# Shaping a nanobody against FemA

FemA is an aminoacyltransferase from the Bacillales, known in staphylococci for adding glycines to cell wall cross-bridges. The site considered here was a helical surface on which glutamates and lysines lay among nonpolar side chains.

Target sequence: MLKLAYIDLENLLEKQKEKTVSLYQALKEAEQKLQENPNSKKSKTKHQQVKQQLEKQEKKLAETEQLIETDGTILDLAAALYIYNEHEMYYLSSGSNPKYNAYMGAYRLQWEMIKFAKEHHIDRYNFYGITGDFSDGAEDAGV

The starting binder was a nanobody of 113 residues: EVQLVESGGGVVQPGGSLRLSCVASRISSILLYIAWYRQTPGNQRDWLATIFYTGSTKYADSVKGRFTVSRDNAKNTVYLQMNSLRPEDTALYYCRDGFNGYWGQGTLVTVSS

Folding the sequences together gives this model.
Amino acid sequence: MLKLAYIDLENLLEKQKEKTVSLYQALKEAEQKLQENPNSKKSKTKHQQVKQQLEKQEKKLAETEQLIETDGTILDLAAALYIYNEHEMYYLSSGSNPKYNAYMGAYRLQWEMIKFAKEHHIDRYNFYGITGDFSDGAEDAGV
Amino acid sequence: EVQLVESGGGVVQPGGSLRLSCVASRISSILLYIAWYRQTPGNQRDWLATIFYTGSTKYADSVKGRFTVSRDNAKNTVYLQMNSLRPEDTALYYCRDGFNGYWGQGTLVTVSS
């Protein structure tokens, strides 16, 4: 059984845009309160906090748009090959794109496969690999 | 519905400067982020620069150091200052509202001696 983790950058961008609107509205509210009380330390601090949040969100938007332009709208994060019987699931082979490690594709695959094993009443999960990064977990393959 | 209007295009000699403007046609429109593009005949539109509401900017390597994007939120206007212009900068220049997906009609820049 081959499983793929991917991310849809158009969906991500849409969610980022929604948050950007919310932060823009919070900034306008903070600006209005500051205009009402220009010397308030509380109003100055809140305004700066919201502005910093919006700046961080704008950087996320820019990063996502850059990835769409260079890599397309669908990013393949990780792939793994699993086999199983009614008692055990084996993690045989995997690959991830290190360029996209920040999206945690390998963690997502392991989480989905643990949910799959529970749903299919598989009693054991066996890592069949002892070298490399954490996704290759060192475990006795002695079955 | 929001329309974007570019202006400031024209003919300039190599090494010259131009300043383009991008204005939303409705004053109630909010330019959350605006990108500049250019297009030559037969080619796709090339991204040049982006400016966000807070004033943060990003530039394509091909124009970094020569072009500067800025905004005046009170006038709902974004500017593209183009310096040290080259014949290869001859193109139709567009602004795009990246948030809503709207394009302007474009303004022509010609760099020739």

Numbering is sequential along each chain and follows no antibody scheme. Every structure and outcome below came from a computational model, and none from an experiment. Each step made substitutions in the binder and was compared with the working design, the best found up to then.

## Step 1: Position 52

Changing phenylalanine 52 to leucine, in CDR2, made the nanobody more likely to bind, by the model. The ring had rested on target Glu58 and Ala62, whereas leucine lay against Glu58 and Lys59. Binder Tyr33 gained contact with target Leu61 and Ala62 and a backbone hydrogen bond with Glu58, although binder Thr54 lost its hold on that glutamate. The smaller side chain may have let Tyr33 settle closer. Leu52 entered the working design.

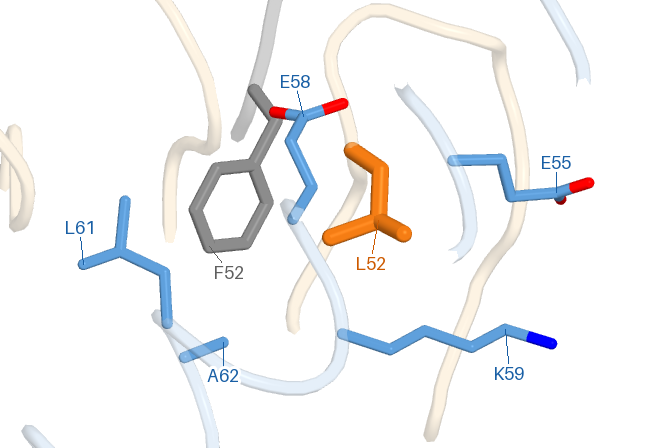
Phenylalanine 52 to leucine near target Glu58, Lys59 and Ala62, with the old side chain gray, the new one orange and target residues blue. Each close-up shows one of several predicted models, with close polar atoms joined by dashes; the text goes by what most predictions agree on, which may be fewer bonds.

## Step 2: Position 33

With tyrosine 33 changed to serine, in CDR1, the model judged binding less likely. Tyrosine had covered target Leu61 and Ala62, but serine only grazed Glu58, and binder Tyr37 lost its hydrogen bond to target Glu69. Serine was probably too small to shield that nonpolar patch, and Tyr33 stayed.

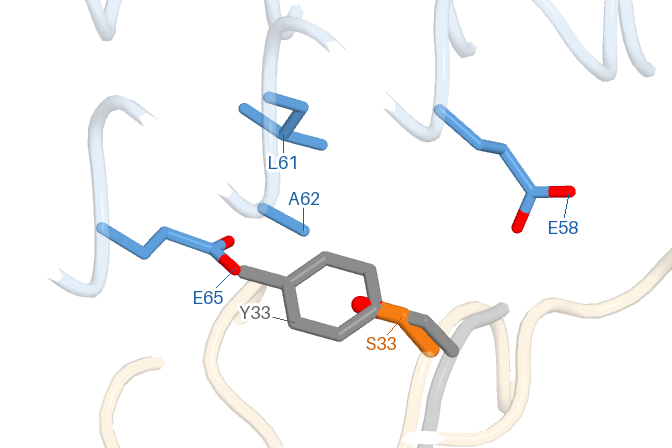
Tyrosine 33 to serine, with target Glu58, Leu61, Ala62 and Glu65.

## Step 3: Position 98

Substituting glycine 98 to lysine, in CDR3, left the design far less likely to bind in the model. Lysine formed a salt bridge with target Glu65, which glycine had scarcely reached. However, hydrogen bonds from binder Tyr33 to target Glu58 and binder Tyr37 to target Glu69 disappeared. Fitting in a long side chain seemingly cost more than the charge pair returned, so glycine remained.

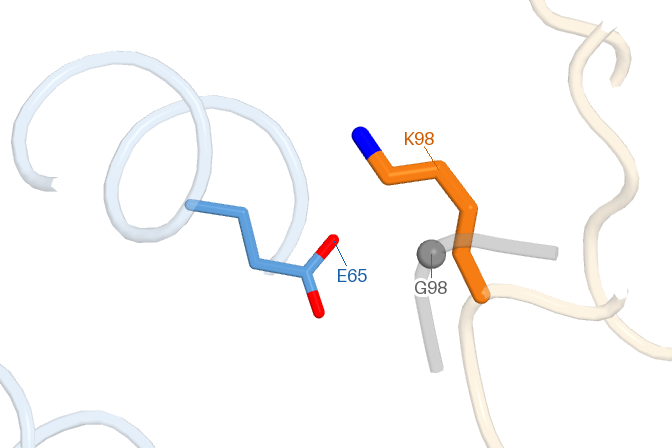
Glycine 98 to lysine beside target Glu65.

## Step 4: Positions 30 and 56

Together, isoleucine 30 to threonine in CDR1 and serine 56 to valine in CDR2 raised the predicted likelihood of binding. Threonine gave up isoleucine's packing against target Val21 and Tyr24, only brushing the latter. Valine traded serine's hydrogen bond to target Glu55 for contact with Glu58 and Lys59, whose side chains have nonpolar stems.

The pose shifted, bringing binder Trp47 onto target Gln66 and Glu69 and letting binder Thr50 hydrogen-bond to Glu65. This new seating may explain the gain, but neither substitution could be credited alone. Both were carried forward.

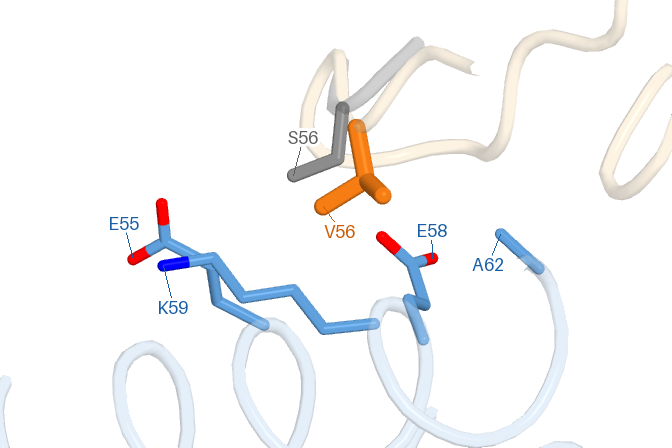
Serine 56 to valine near target Glu55, Glu58 and Lys59, with the old binder laid onto the new pose.

## Step 5: Positions 33 and 99

The pairing of tyrosine 33 to phenylalanine with phenylalanine 99 to isoleucine, in CDR3, was more likely to bind, by the model. Phe33 still lay across target Leu61 and Glu65, without the hydrogen bond to the latter. Ile99 kept target Lys17 and Val21 but released Thr20. Meanwhile, binder Thr30 settled against target Tyr24 and hydrogen-bonded to it. The ring at 33 thus appeared to matter more than its hydroxyl. Both substitutions were kept, their separate contributions unknown.

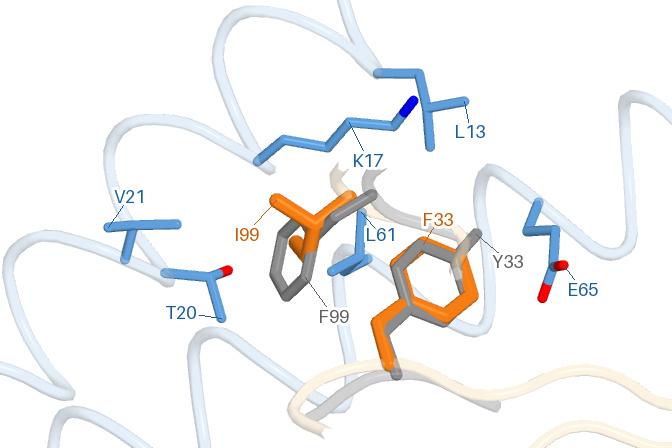
Tyrosine 33 to phenylalanine and phenylalanine 99 to isoleucine, with target Lys17, Val21, Leu61 and Glu65.

## Step 6: Position 99

Changing isoleucine 99 to methionine left the modelled likelihood of binding about the same. Methionine retained target Lys17 and exchanged Val21 for Thr20, suggesting that the spot accepted hydrophobic side chains of different shapes. The working design kept isoleucine.

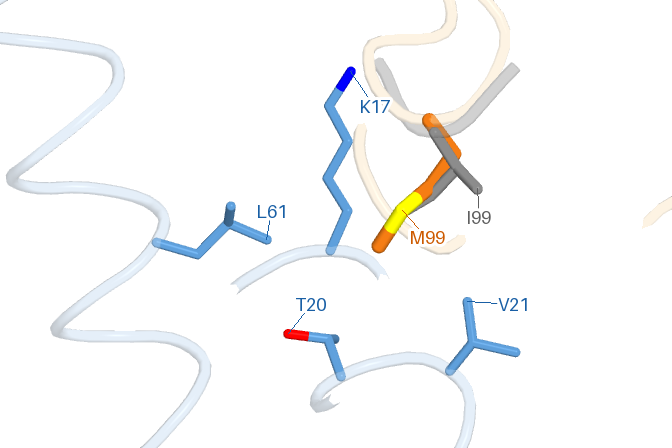
Isoleucine 99 to methionine near target Lys17, Thr20 and Val21.

## Step 7: Positions 32 and 52

Binding became less likely, by the model, after leucine 32 to methionine in CDR1 and leucine 52 to valine. Each new residue kept its predecessor's target partner, Tyr24 and Glu58 respectively. Elsewhere some contacts formed, but binder Thr30 came away from Tyr24 and binder Val56 from Glu58. These indirect losses may have been responsible, and both leucines stayed.

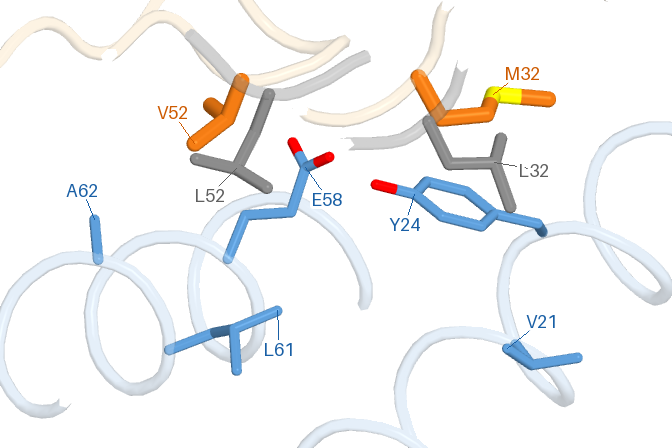
Leucine 32 to methionine and leucine 52 to valine, with target Tyr24 and Glu58.

## Step 8: Positions 52 and 98

Combining leucine 52 to methionine with glycine 98 to threonine lowered the predicted chance of binding. Met52 reached beyond target Glu58 to Leu61 and Ala62. Thr98 preserved glycine's backbone hydrogen bond with target Lys17 and added a hydrogen bond to Glu65. Yet binder Phe33 moved off Glu65 toward Thr20 and Glu58, and binder Thr30 lost target Tyr24. The larger residues may have displaced the ring, and neither was adopted.

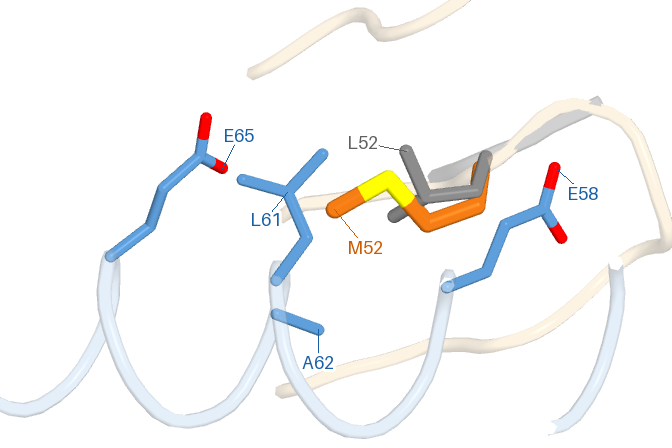
Leucine 52 to methionine, with target Glu58, Leu61 and Ala62.

## Step 9: Positions 32 and 59

A variant carrying leucine 32 to proline and, in CDR2, tyrosine 59 to isoleucine was far less likely to bind, by the model. Proline still met target Tyr24, while Ile59 lacked even tyrosine's faint contact with target Gln66. The pose shifted, removing binder Trp47 from Gln66 and Glu69 and breaking the bond between binder Thr30 and Tyr24. Proline's rigid backbone could have reshaped CDR1, though its effect was not isolated. The pair was discarded.

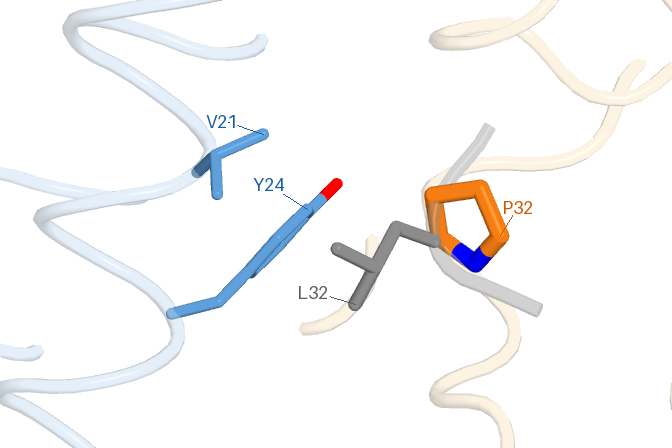
Leucine 32 to proline near target Val21 and Tyr24.

## Step 10: Positions 55 and 56

The model rated binding far less likely with glycine 55 to serine and valine 56 to phenylalanine, both in CDR2. Glycine's marginal contact with target Glu58 vanished, and Phe56 lay on Lys59 and Ala62 instead of Glu58 and Lys59. Binder Thr50 lost its hydrogen bond to target Glu65, and binder Trp47 left Glu69. Either the added bulk or the loss of a flexible glycine might have unseated the loop. Neither substitution was retained.

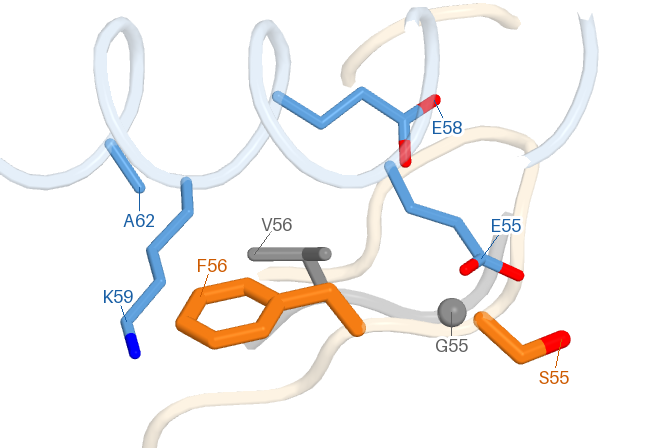
Glycine 55 to serine and valine 56 to phenylalanine, with target Glu58, Lys59 and Ala62.

## Step 11: Position 53

Enlarging tyrosine 53 to tryptophan, in CDR2, made no appreciable difference to predicted binding. Tryptophan kept the contact with target Tyr24 and the backbone hydrogen bond with Glu58, but not the contact with Leu27. Either aromatic ring apparently served, and tyrosine remained.

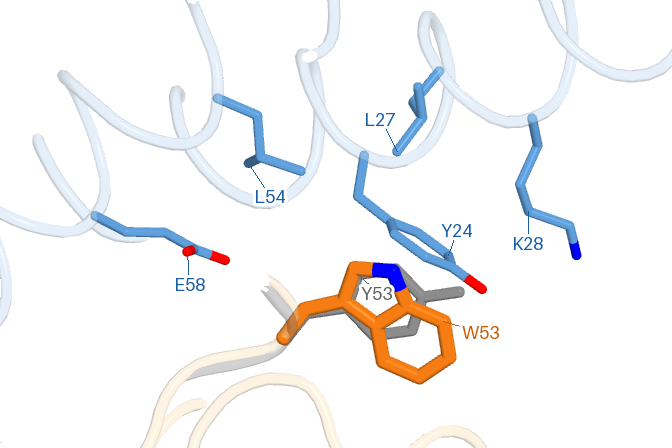
Tyrosine 53 to tryptophan near target Tyr24, Leu27 and Glu58.

## Step 12: Positions 33 and 50

Phenylalanine 33 to alanine, together with threonine 50 to asparagine in CDR2, made binding far less likely, by the model. Phe33 had covered target Leu61 and Glu65, and Thr50 had hydrogen-bonded to Glu65. The variant could not be placed reliably, so its contacts were unknown. Harm from removing the ring would agree with step 2, but asparagine may have contributed. Both were rejected.

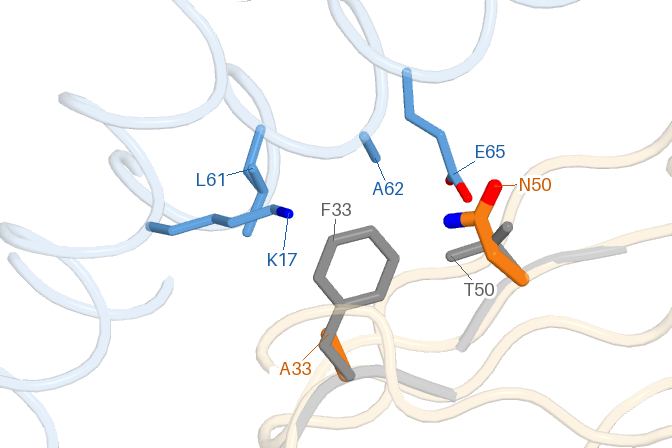
Phenylalanine 33 to alanine and threonine 50 to asparagine, laid onto the earlier pose near target Leu61 and Glu65.

## Step 13: Positions 32 and 58

The predicted likelihood of binding fell sharply with leucine 32 to methionine and, in CDR2, lysine 58 to tyrosine. Met32 stayed on target Tyr24. Binder Lys58 had touched target Ala62 and Glu63, whereas tyrosine met only Ala62. Binder Thr50 lost its bond to target Glu65, and binder Thr54 and Val56 stopped packing against target Glu58. A flexible, positive side chain plausibly suited this acidic surface better, although Met32 clouded the comparison. The working design was unchanged.

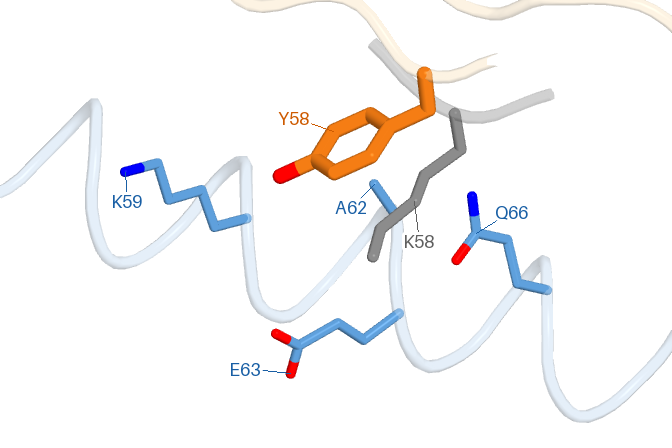
Lysine 58 to tyrosine near target Ala62, Glu63 and Gln66.

## Step 14: Positions 33 and 52

With phenylalanine 33 to proline and leucine 52 to glutamine, the nanobody was far less likely to bind, by the model. The original residues had supplied nonpolar contact with target Leu61, Glu65 and Glu58. No dependable pose emerged for the variant, so a role for the missing ring or the added polarity could only be inferred. Neither substitution went forward.

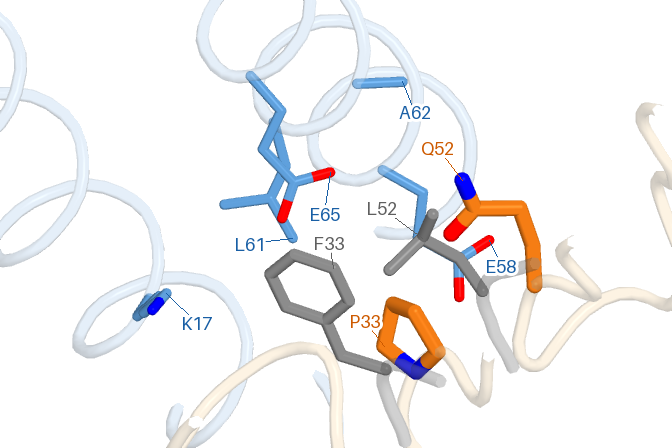
Phenylalanine 33 to proline and leucine 52 to glutamine, with target Glu58, Leu61 and Glu65.

## Step 15: Positions 52 and 98

Leucine 52 to tyrosine plus glycine 98 to leucine brought a large drop in the modelled chance of binding. Tyr52 extended from target Glu58 to Leu61 and Ala62 and hydrogen-bonded to Glu65, while Leu98 kept the backbone bond with Lys17. However, binder Phe33 left Glu65, binder Tyr37 lost its bond to Glu69, and binder Trp47 left Gln66. As in step 8, added bulk seemed to crowd out existing contacts, and the pair was dropped.

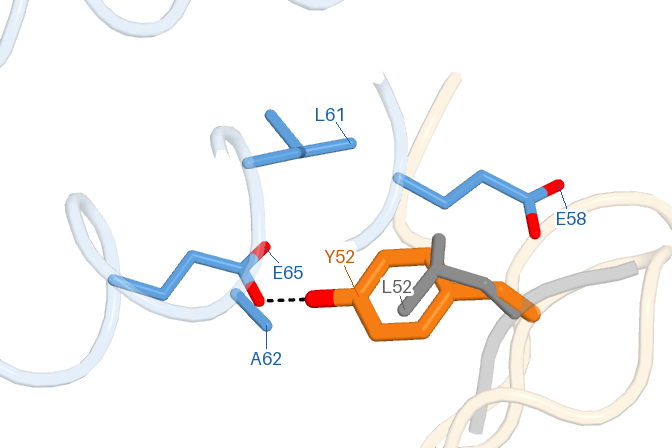
Leucine 52 to tyrosine, with target Glu58, Leu61, Ala62 and Glu65.

## The final design

The best design was the one from step 5, carrying Thr30, Phe33, Leu52, Val56 and Ile99. By the model, it was far more likely to bind than the starting nanobody, and its interface was predicted with confidence.

Final sequence: EVQLVESGGGVVQPGGSLRLSCVASRISSTLLFIAWYRQTPGNQRDWLATILYTGVTKYADSVKGRFTVSRDNAKNTVYLQMNSLRPEDTALYYCRDGINGYWGQGTLVTVSS

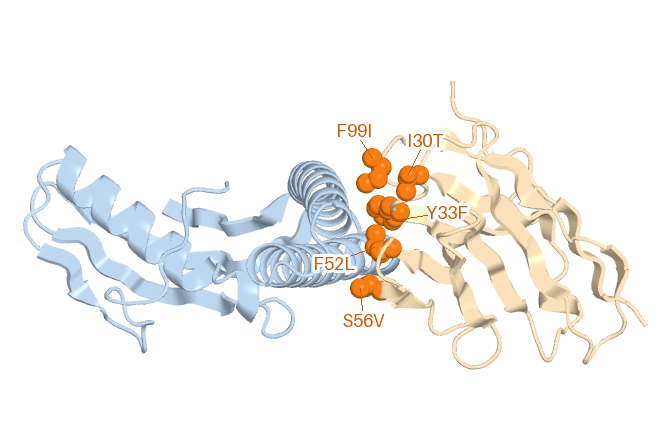
The final complex, with the target pale blue, the binder pale orange and side chains that differ from the start as orange spheres.

## What the target wants from a binder

The predictions favored an aromatic ring at binder position 33, over target Leu61 and Glu65, with leucine at 52 against Glu58 and glycine at 98. Target Tyr24 was met by binder Thr30, Leu32 and an aromatic residue at 53. Position 99, beside target Lys17, accepted either isoleucine or methionine.

Around this core, the favored design placed a compact valine at 56 and lysine at 58. Binder Thr54, Thr50 and Tyr37 hydrogen-bonded to target Glu58, Glu65 and Glu69 respectively, and framework Trp47 covered Gln66 and Glu69. Several of these residues were changed only in pairs or not at all, so their individual importance remained uncertain.

The predictions argued against removing the ring at 33, adding a side chain at 98 or returning to an aromatic residue at 52. More tentatively, they disfavored proline in CDR1 and rings at 56 or 58. On this charged surface, a new salt bridge or hydrogen bond did not improve predicted binding when neighboring contacts were loosened to make room for it.